The target is an HTH cro/C1-type domain-containing protein.

Target sequence: MAHKHPTQAQIGRMIAKHRTERNLTQEEVAERLGIGSEAISRLERGVVELSVVKLMQLADIFDCRMDELLTESSNRPHDQGQMIAGLLSGLKENDRAFILATVEQLAAHLGNK

Starting minibinder: SSKKMEKLLKELDEALKLFQKTADKLVEKLEKSGKFSPEEVEKIESNIIKIFFSYMNEILESN

Predicted structure:
């Protein structure tokens, strides 16, 4: 199905949670972003592509870091190394290699210079 | 310069698309393995999404 995008949908749900926790309506967020409230609804339902600029703007509206869009209220830096190790310990070698290759590809693609 | 920032944002948009496609494939593999409940798959996906966003944020802060 064309709308089967679990990661996009998960991100949208996290954004909706942050918005509702701040007692903001979709219309209020849309006004601050300069777009229609339908666009916010579609984003939160995971039916439109996300852009980095839009995510930065949402983080600013929610007064949080971009990575904090995905946590309830924690400001604690996440221990990425321990998190990945925990996930990998329960996987078969092929699945573990897939996750590691994915992380390496993303890091290489983005460059840090 | 604004041209350097535009290029960075475009590259991050492409990385975000690649990440989402890759994460979708991971979710599919976890579901097909039969070893994880839907709740466990969602938690694994949430953690990986968080790691990617933290990485993106660090890149943006350094530029």
């Amino acid at each position: 199905m064309a709308h089967k995008h679990p990661t996009q949908a998960q991100i949208g749900r996290m954004i909706a949670k942050h918005r509702t926790e701040r007692n903001l309506t979709q219309e209020e967020v849309a006004e601050r972003l300069g777009i229609g409230s339908e666009a916010i609804s579609r984003l939160e339902r995971g039916v439109v592509e996300l852009s980095v600029v839009k995510l930065m703007q949402l983080a600013d509206i929610f007064d949080c870091r971009m990575d904090e869009l995905l946590t309830e209220s924690s400001n604690r830096p996440h221990d990425q190394g321990q998190m990945i190790a925990g996930l990998l310990s329960g996987l078969k070698e092929n699945d573990r290699a897939f996750i590691l290759a994915t992380v390496e590809q993303l890091a290489a693609h983005l460059g840090n210079k | 310069s604004s041209k350097k920032m535009e290029k960075l944002l475009k590259e991050l948009d492409e990385a975000l698309k690649l990440f989402q496609k890759t994460a979708d494939k991971l979710v599919e593999k976890l579901e097909k393995s039969g070893k994880f409940s839907p709740e466990e798959v969602e938690k694994i996906e949430s953690n990986i999404i968080k790691i990617f966003f933290s990485y993106m944020n660090e890149i943006l802060e350094s530029n």

All structures and binding effects here are computed estimates that only experiments could confirm.

Would the binder bind better or worse after Thr22Ile + Met56Leu?

Prediction: Neither, it should be similar. In the binder's first helix, Thr22 only grazes target Thr102, whereas isoleucine packs against Thr102 and Leu106. In the second helix, Leu56 keeps methionine's contact with target Met66. Binder Leu12 loses touch with target Val52, so gains and losses may cancel. The starting sequence remains the working design, against which each candidate is compared.

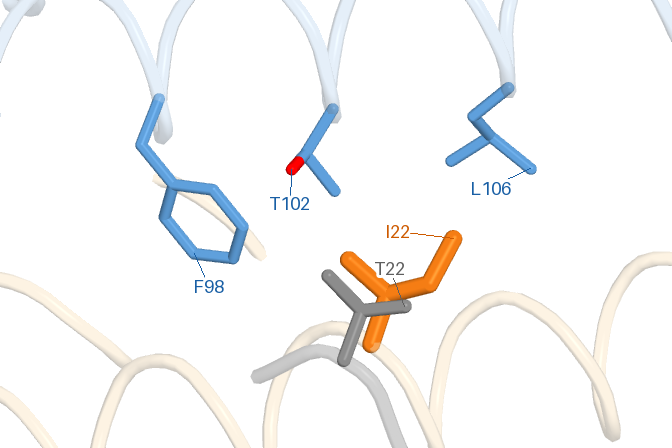
Thr22Ile near target Phe98, Thr102 and Leu106, with the old side chain gray, the new one orange and target residues blue. In every panel, a dashed line is a polar contact in that particular model; the description keeps to bonds found in a majority of the models.

What happens to binding in the Asp13Leu + Glu58Ser variant?

Prediction: It likely falls sharply, and the model cannot place the binder reliably. Asp13, in the first helix, rests against target Ser51 and Val52 and hydrogen-bonds to the Val52 backbone, which a leucine side chain cannot do. Glu58, in the second helix, only brushes target Gln80. That makes position 13 the likelier cause, though the pair cannot prove it.

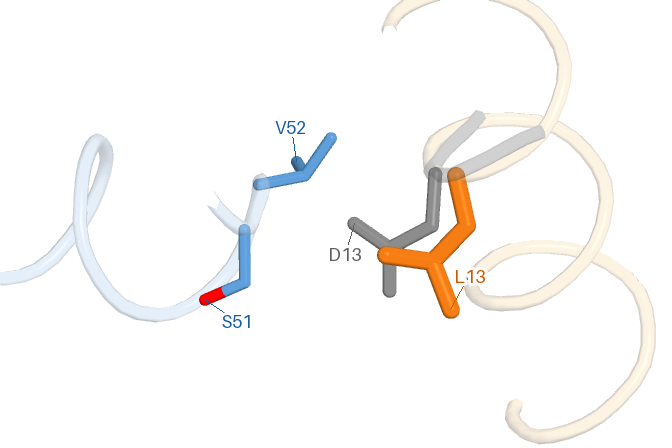
Asp13Leu beside target Ser51 and Val52, overlaid on the earlier design's pose.

Does Phe53Leu + Leu60Phe weaken or strengthen the binder's grip?

Prediction: Weakens it. Phe53, in the second helix, lies among target Ile11, Leu55, Met66, Asp67 and Leu70. The smaller leucine no longer reaches Ile11 or Leu55, plausibly leaving a hydrophobic pocket underfilled. Phe60 meets target Met56 just as Leu60 does. Either mutation could contribute to the loss.

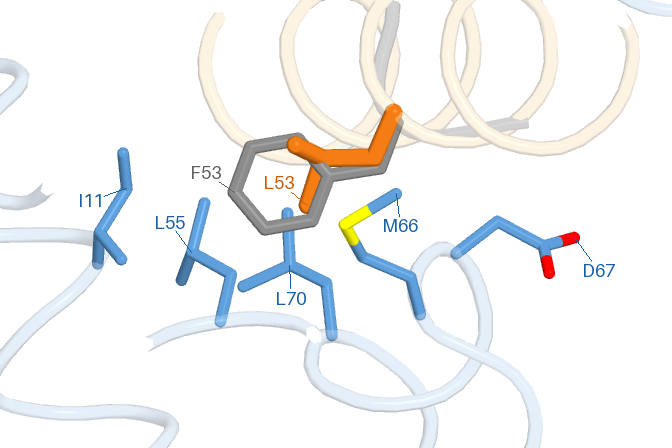
Phe53Leu among target Ile11, Leu55, Met66, Asp67 and Leu70.

Would the binder bind better or worse after Glu28Asp?

Prediction: Neither, it should be much the same. This first-helix position makes no lasting target contact with either side chain, so shortening it while keeping the charge probably matters little. The mutation is not kept.

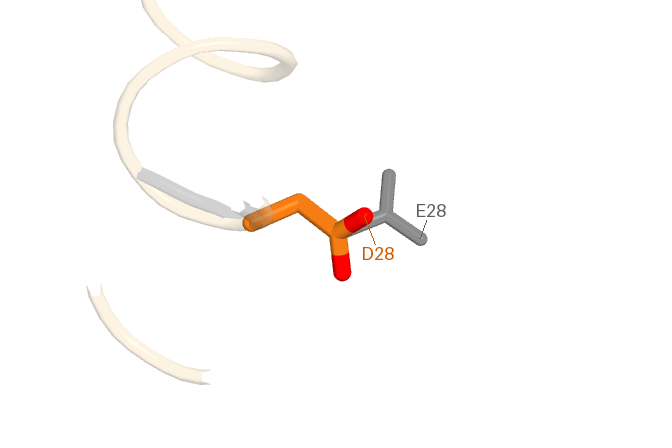
Glu28Asp, with the old binder overlaid on the new pose and no target residue near enough to draw.

What happens to binding in the Lys50Met variant?

Prediction: It likely stays put. Lys50, in the second helix, lies against target Leu70 and Thr71, and methionine retains only Thr71. Elsewhere, binder Lys29 and Met56 gain contacts with target Asp95 and Val52, respectively. The positive charge at position 50 seems dispensable, but the working design is unchanged.

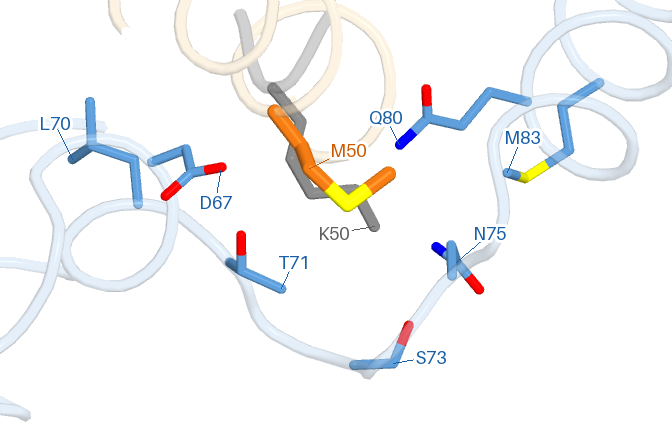
Lys50Met with nearby target residues, including Asp67, Leu70 and Thr71.

Does Asp13Asn + Phe19Tyr weaken or strengthen the grip?

Prediction: Weakens it greatly, leaving no dependable bound structure. Asparagine has aspartate's shape but lacks its charge, and may be a poorer partner for the target's Val52 backbone. Tyrosine adds a hydroxyl to a first-helix ring that packs against hydrophobic target Leu106. The two effects cannot be separated here.

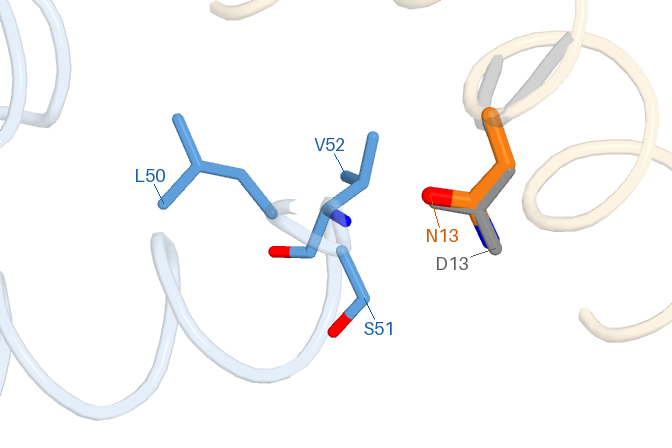
Asp13Asn beside target Leu50, Ser51 and Val52, overlaid on the earlier design's pose.

Would the binder bind better or worse after Glu42Arg + Phe52Met?

Prediction: Worse, apparently. Both sit in the second helix. Glu42 leans on target Gln10 and forms a salt bridge with Arg13, whereas Arg42 puts a positive charge beside that arginine. Met52 trades the phenylalanine's contact with target Leu110 for one with Leu106. Charge repulsion is a plausible cause, but losing the ring may also count.

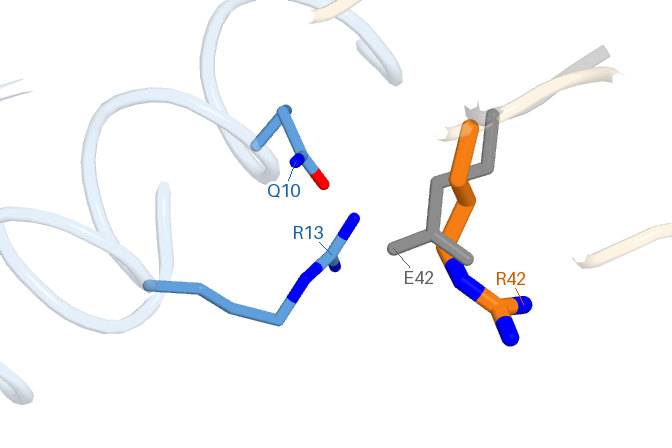
Glu42Arg near target Gln10 and Arg13.

What happens to binding in the Asp13Thr variant?

Prediction: It likely goes down. Threonine keeps the contact with target Ser51 and the hydrogen bond to the Val52 backbone, but no longer packs against Val52. Binder Glu42 also slips off target Gln10. A small hydroxyl-bearing side chain seems only a partial substitute for aspartate.

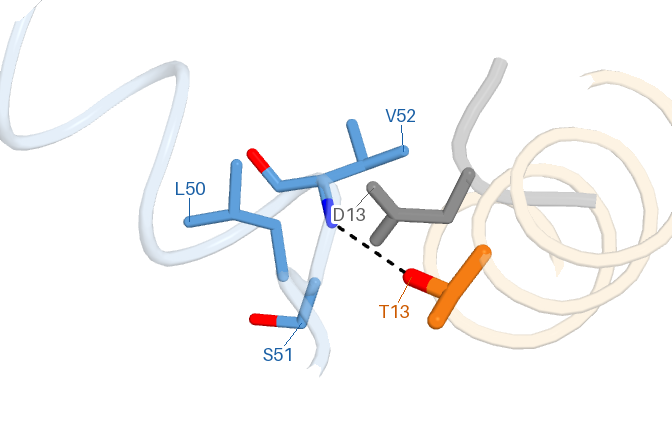
Asp13Thr beside target Leu50, Ser51 and Val52.

Does Met56Leu on its own weaken or strengthen the grip?

Prediction: Strengthens it. Leucine packs against target Met66, as methionine does. Neighboring binder Asn57 now meets target Arg65 and hydrogen-bonds to the Met66 backbone, while binder Lys50 loses target Thr71. The less flexible leucine may help seat this stretch of helix, although no benefit shows when Thr22Ile accompanies it. This candidate becomes the working design.

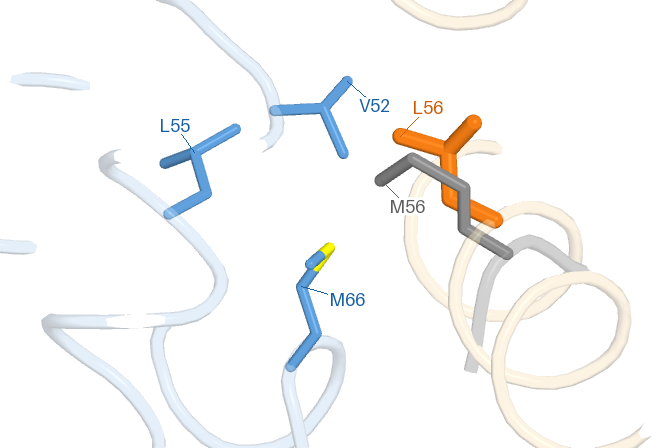
Met56Leu near target Val52, Leu55 and Met66.

Would the binder bind better or worse after Asp13Arg + Glu61Gln?

Prediction: Far worse, with no trustworthy placement of the binder. Arginine puts a long, positive side chain where a short, negative one meets the target's Val52 backbone. Glu61, near the binder's C-terminus, only skims target Arg65 in the working design. Position 13 is again the stronger suspect.

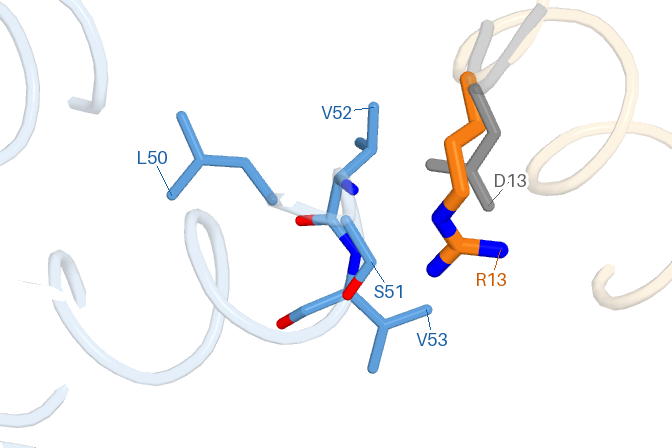
Asp13Arg near target Leu50, Ser51, Val52 and Val53, overlaid on the earlier design's pose.

What happens to binding in the Ile49Val variant?

Prediction: It likely drops steeply. From the second helix, Ile49 packs against target Thr7, Gln10, Ile11, Met14 and Leu70. Valine, one carbon smaller, holds only Ile11 and Leu70. Contacts also shift elsewhere, with binder Lys17 and Thr22 losing target Glu49 and Phe98, respectively. This site appears to need isoleucine's full reach.

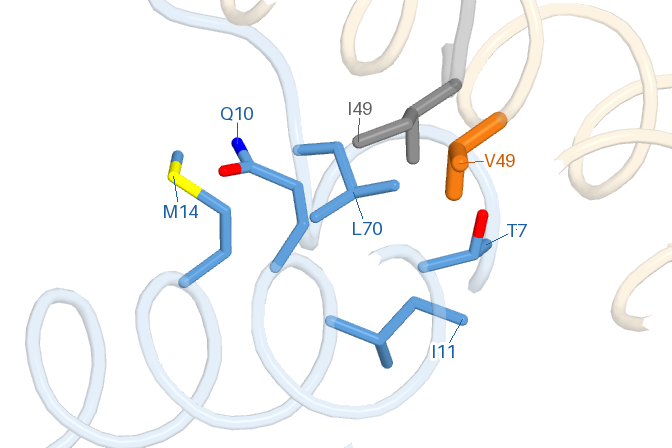
Ile49Val among target Thr7, Gln10, Ile11, Met14 and Leu70.

Does Asp13Gly weaken or strengthen the grip?

Prediction: Weakens it severely, and the binder's position becomes uncertain. Glycine has no side chain to offer target Ser51 or the Val52 backbone, and it tends to destabilize helices. With no second mutation involved, this candidate shows that changing position 13 is enough to undo the modelled interface.

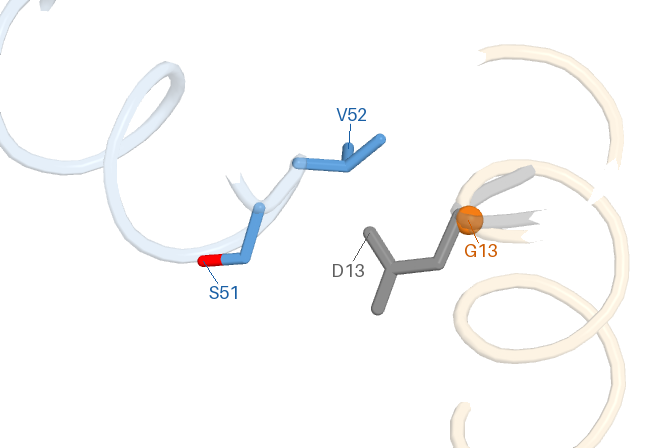
Asp13Gly beside target Ser51 and Val52, overlaid on the earlier design's pose.

Would the binder bind better or worse after Glu45Asn + Glu61Asp?

Prediction: Neither, it should be comparable. Glu45, in the second helix, packs against target Thr7 and Gln10 and hydrogen-bonds to both the side chain and backbone of Thr7. Asparagine keeps only the side-chain bond. Asp61 turns a faint contact with target Arg65 into a salt bridge, perhaps offsetting that loss. Neither mutation is adopted from this candidate.

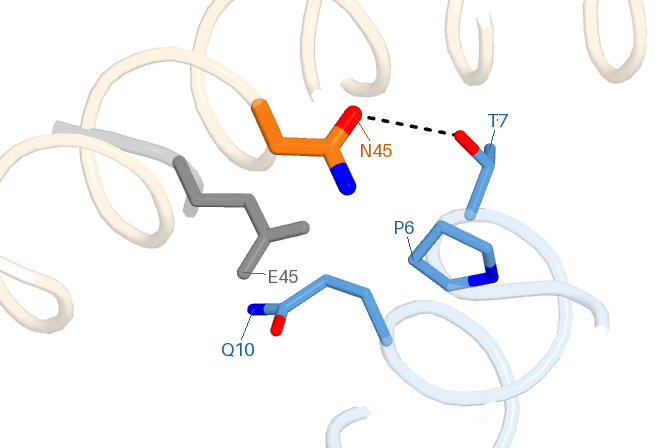
Glu45Asn near target Pro6, Thr7 and Gln10.

What happens to binding in the Glu45Asn + Ser46Ala variant?

Prediction: It likely goes up. Here Asn45 hydrogen-bonds to both target Thr7 and Gln10. Ala46 gives up serine's bond to Gln10 and its packing against target Met14, while the backbone of binder Glu42 gains a bond to Gln10. Alanine may free Gln10 for these new partners, and it also favors helices, but neither mutation is tested alone. Both join the working design.

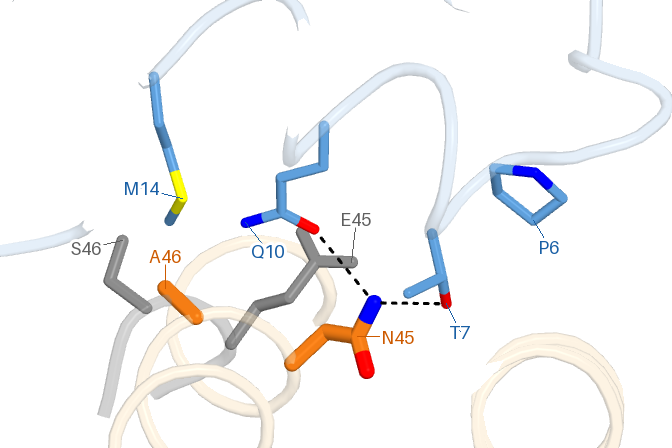
Glu45Asn + Ser46Ala near target Pro6, Thr7, Gln10 and Met14.

Does Asn57Gln weaken or strengthen the grip?

Prediction: Neither, the grip is essentially unchanged. In the current working design, Asn57 only brushes target Arg65, Met66 and Asp67. The longer glutamine packs against Arg65 and Asp67 and hydrogen-bonds to the Met66 backbone. The contacts do not explain the lack of a gain, and the mutation is set aside.

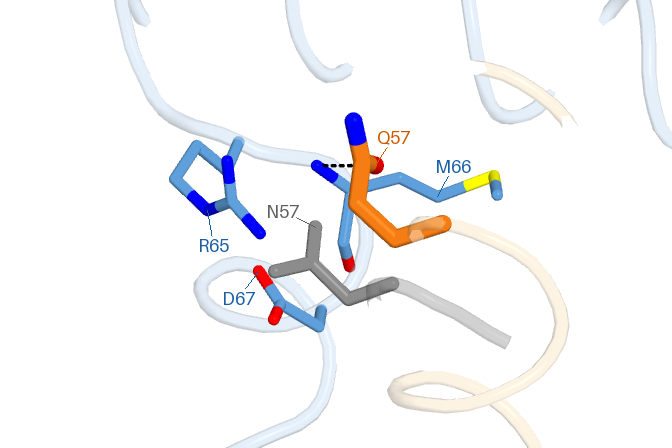
Asn57Gln beside target Arg65, Met66 and Asp67.

Would the binder bind better or worse after Leu60Phe alone?

Prediction: Worse, it seems. Near the end of the second helix, both side chains pack against target Met56, so the contacts offer no clear reason. The rigid ring may fit less comfortably. This also suggests that Phe53Leu need not account for the whole loss in the earlier pair.

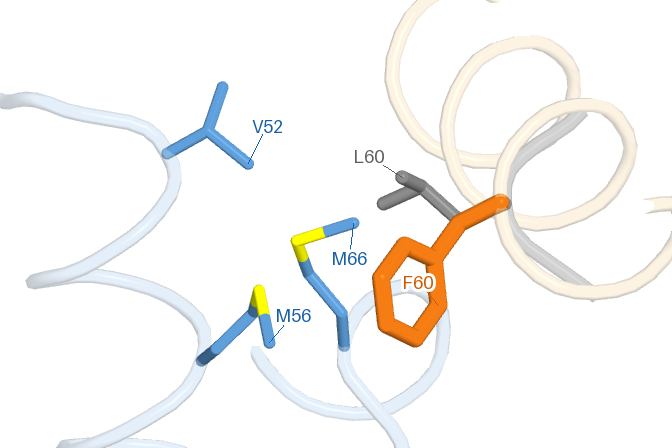
Leu60Phe near target Val52, Met56 and Met66.

What happens to binding in the Leu16Thr + Glu58Asp variant?

Prediction: It likely goes down a long way. Leu16, a helical turn from Asp13, packs against target Leu50 and Ser51, whereas threonine only grazes Val52. Asp58 gains a salt bridge with target Arg65 where glutamate has no steady partner, and binder Asn45 loses its bond to target Gln10. Lost hydrophobic packing at position 16 probably outweighs the new bridge, though it is not tested separately.

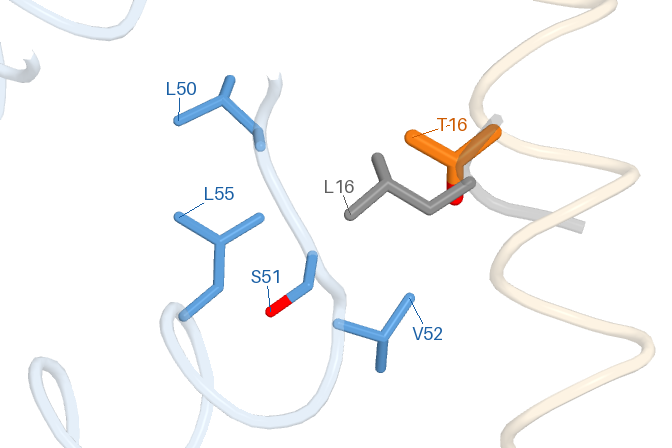
Leu16Thr near target Leu50, Ser51, Val52 and Leu55.

Does Asp13Tyr + Leu18Met weaken or strengthen the grip?

Prediction: Weakens it drastically, with no reliable bound arrangement. Tyrosine is probably too bulky to reproduce aspartate's close approach to target Ser51 and the Val52 backbone. Leu18, also in the first helix, packs against target Leu106, so its replacement could contribute as well.

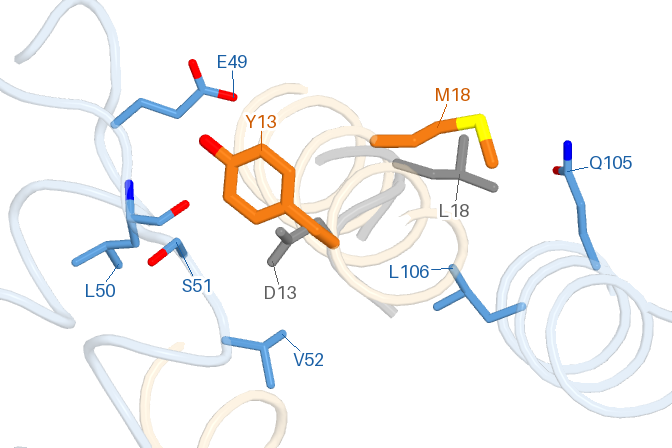
Asp13Tyr + Leu18Met near target Ser51, Val52, Gln105 and Leu106, overlaid on the earlier design's pose.

Would the binder bind better or worse after Gln20Leu + Asn57Gln?

Prediction: Better. Gln20, in the first helix, only skims target Thr7, Gln8 and Leu50, whereas leucine packs against Thr7. Gln57 rests on target Arg65 and Met66 and bonds to the Met66 backbone. Binder Phe53 and Leu56 regain contact with target Asp67 and Met66, respectively. Since Asn57Gln alone makes little difference, the gain probably comes from Leu20, by itself or in concert with Gln57. Both are kept.

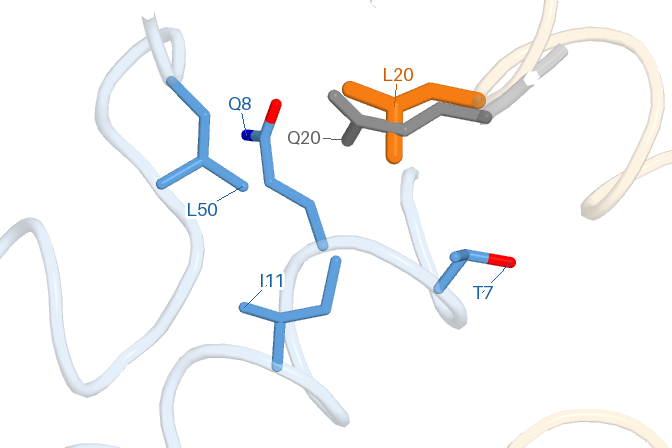
Gln20Leu near target Thr7, Gln8, Ile11 and Leu50.

The best design overall carries Gln20Leu + Glu45Asn + Ser46Ala + Met56Leu + Asn57Gln. It has a confidently modelled interface and is predicted to bind far better than the starting design.

Final sequence: SSKKMEKLLKELDEALKLFLKTADKLVEKLEKSGKFSPEEVEKINANIIKIFFSYLQEILESN

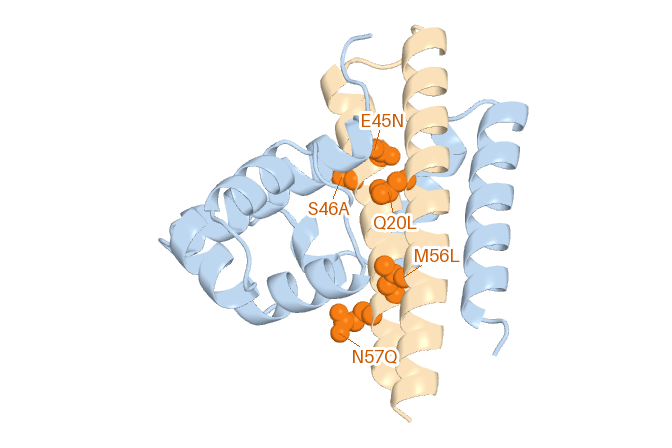
The whole final complex, with the target pale blue, the binder pale orange and side chains that differ from the start as orange spheres.

For this target, the predictions favor keeping aspartate at binder position 13, against target Ser51 and the Val52 backbone. Every candidate that replaces it fares worse, threonine least so. They also favor well-fitted hydrophobic side chains: isoleucine at binder position 49 against target Thr7, Ile11 and Leu70, and leucine at 56 and 60 against target Met66 and Met56, respectively. Paired mutations give less direct support for binder Leu16 on target Leu50, Leu20 on Thr7, and Phe53 in the pocket around Ile11 and Leu55.

Among polar contacts, the predictions favor binder Asn45, accompanied by Ala46, bonding to target Thr7 and Gln10, and probably an acidic residue at binder position 42 facing target Arg13. Binder positions 28, 50 and 57 tolerate the substitutions tried. They argue against shrinking binder residues 16 or 49, putting an aromatic ring at 60, or bringing a positive charge up to target Arg13. An added contact or salt bridge does not by itself ensure stronger predicted binding.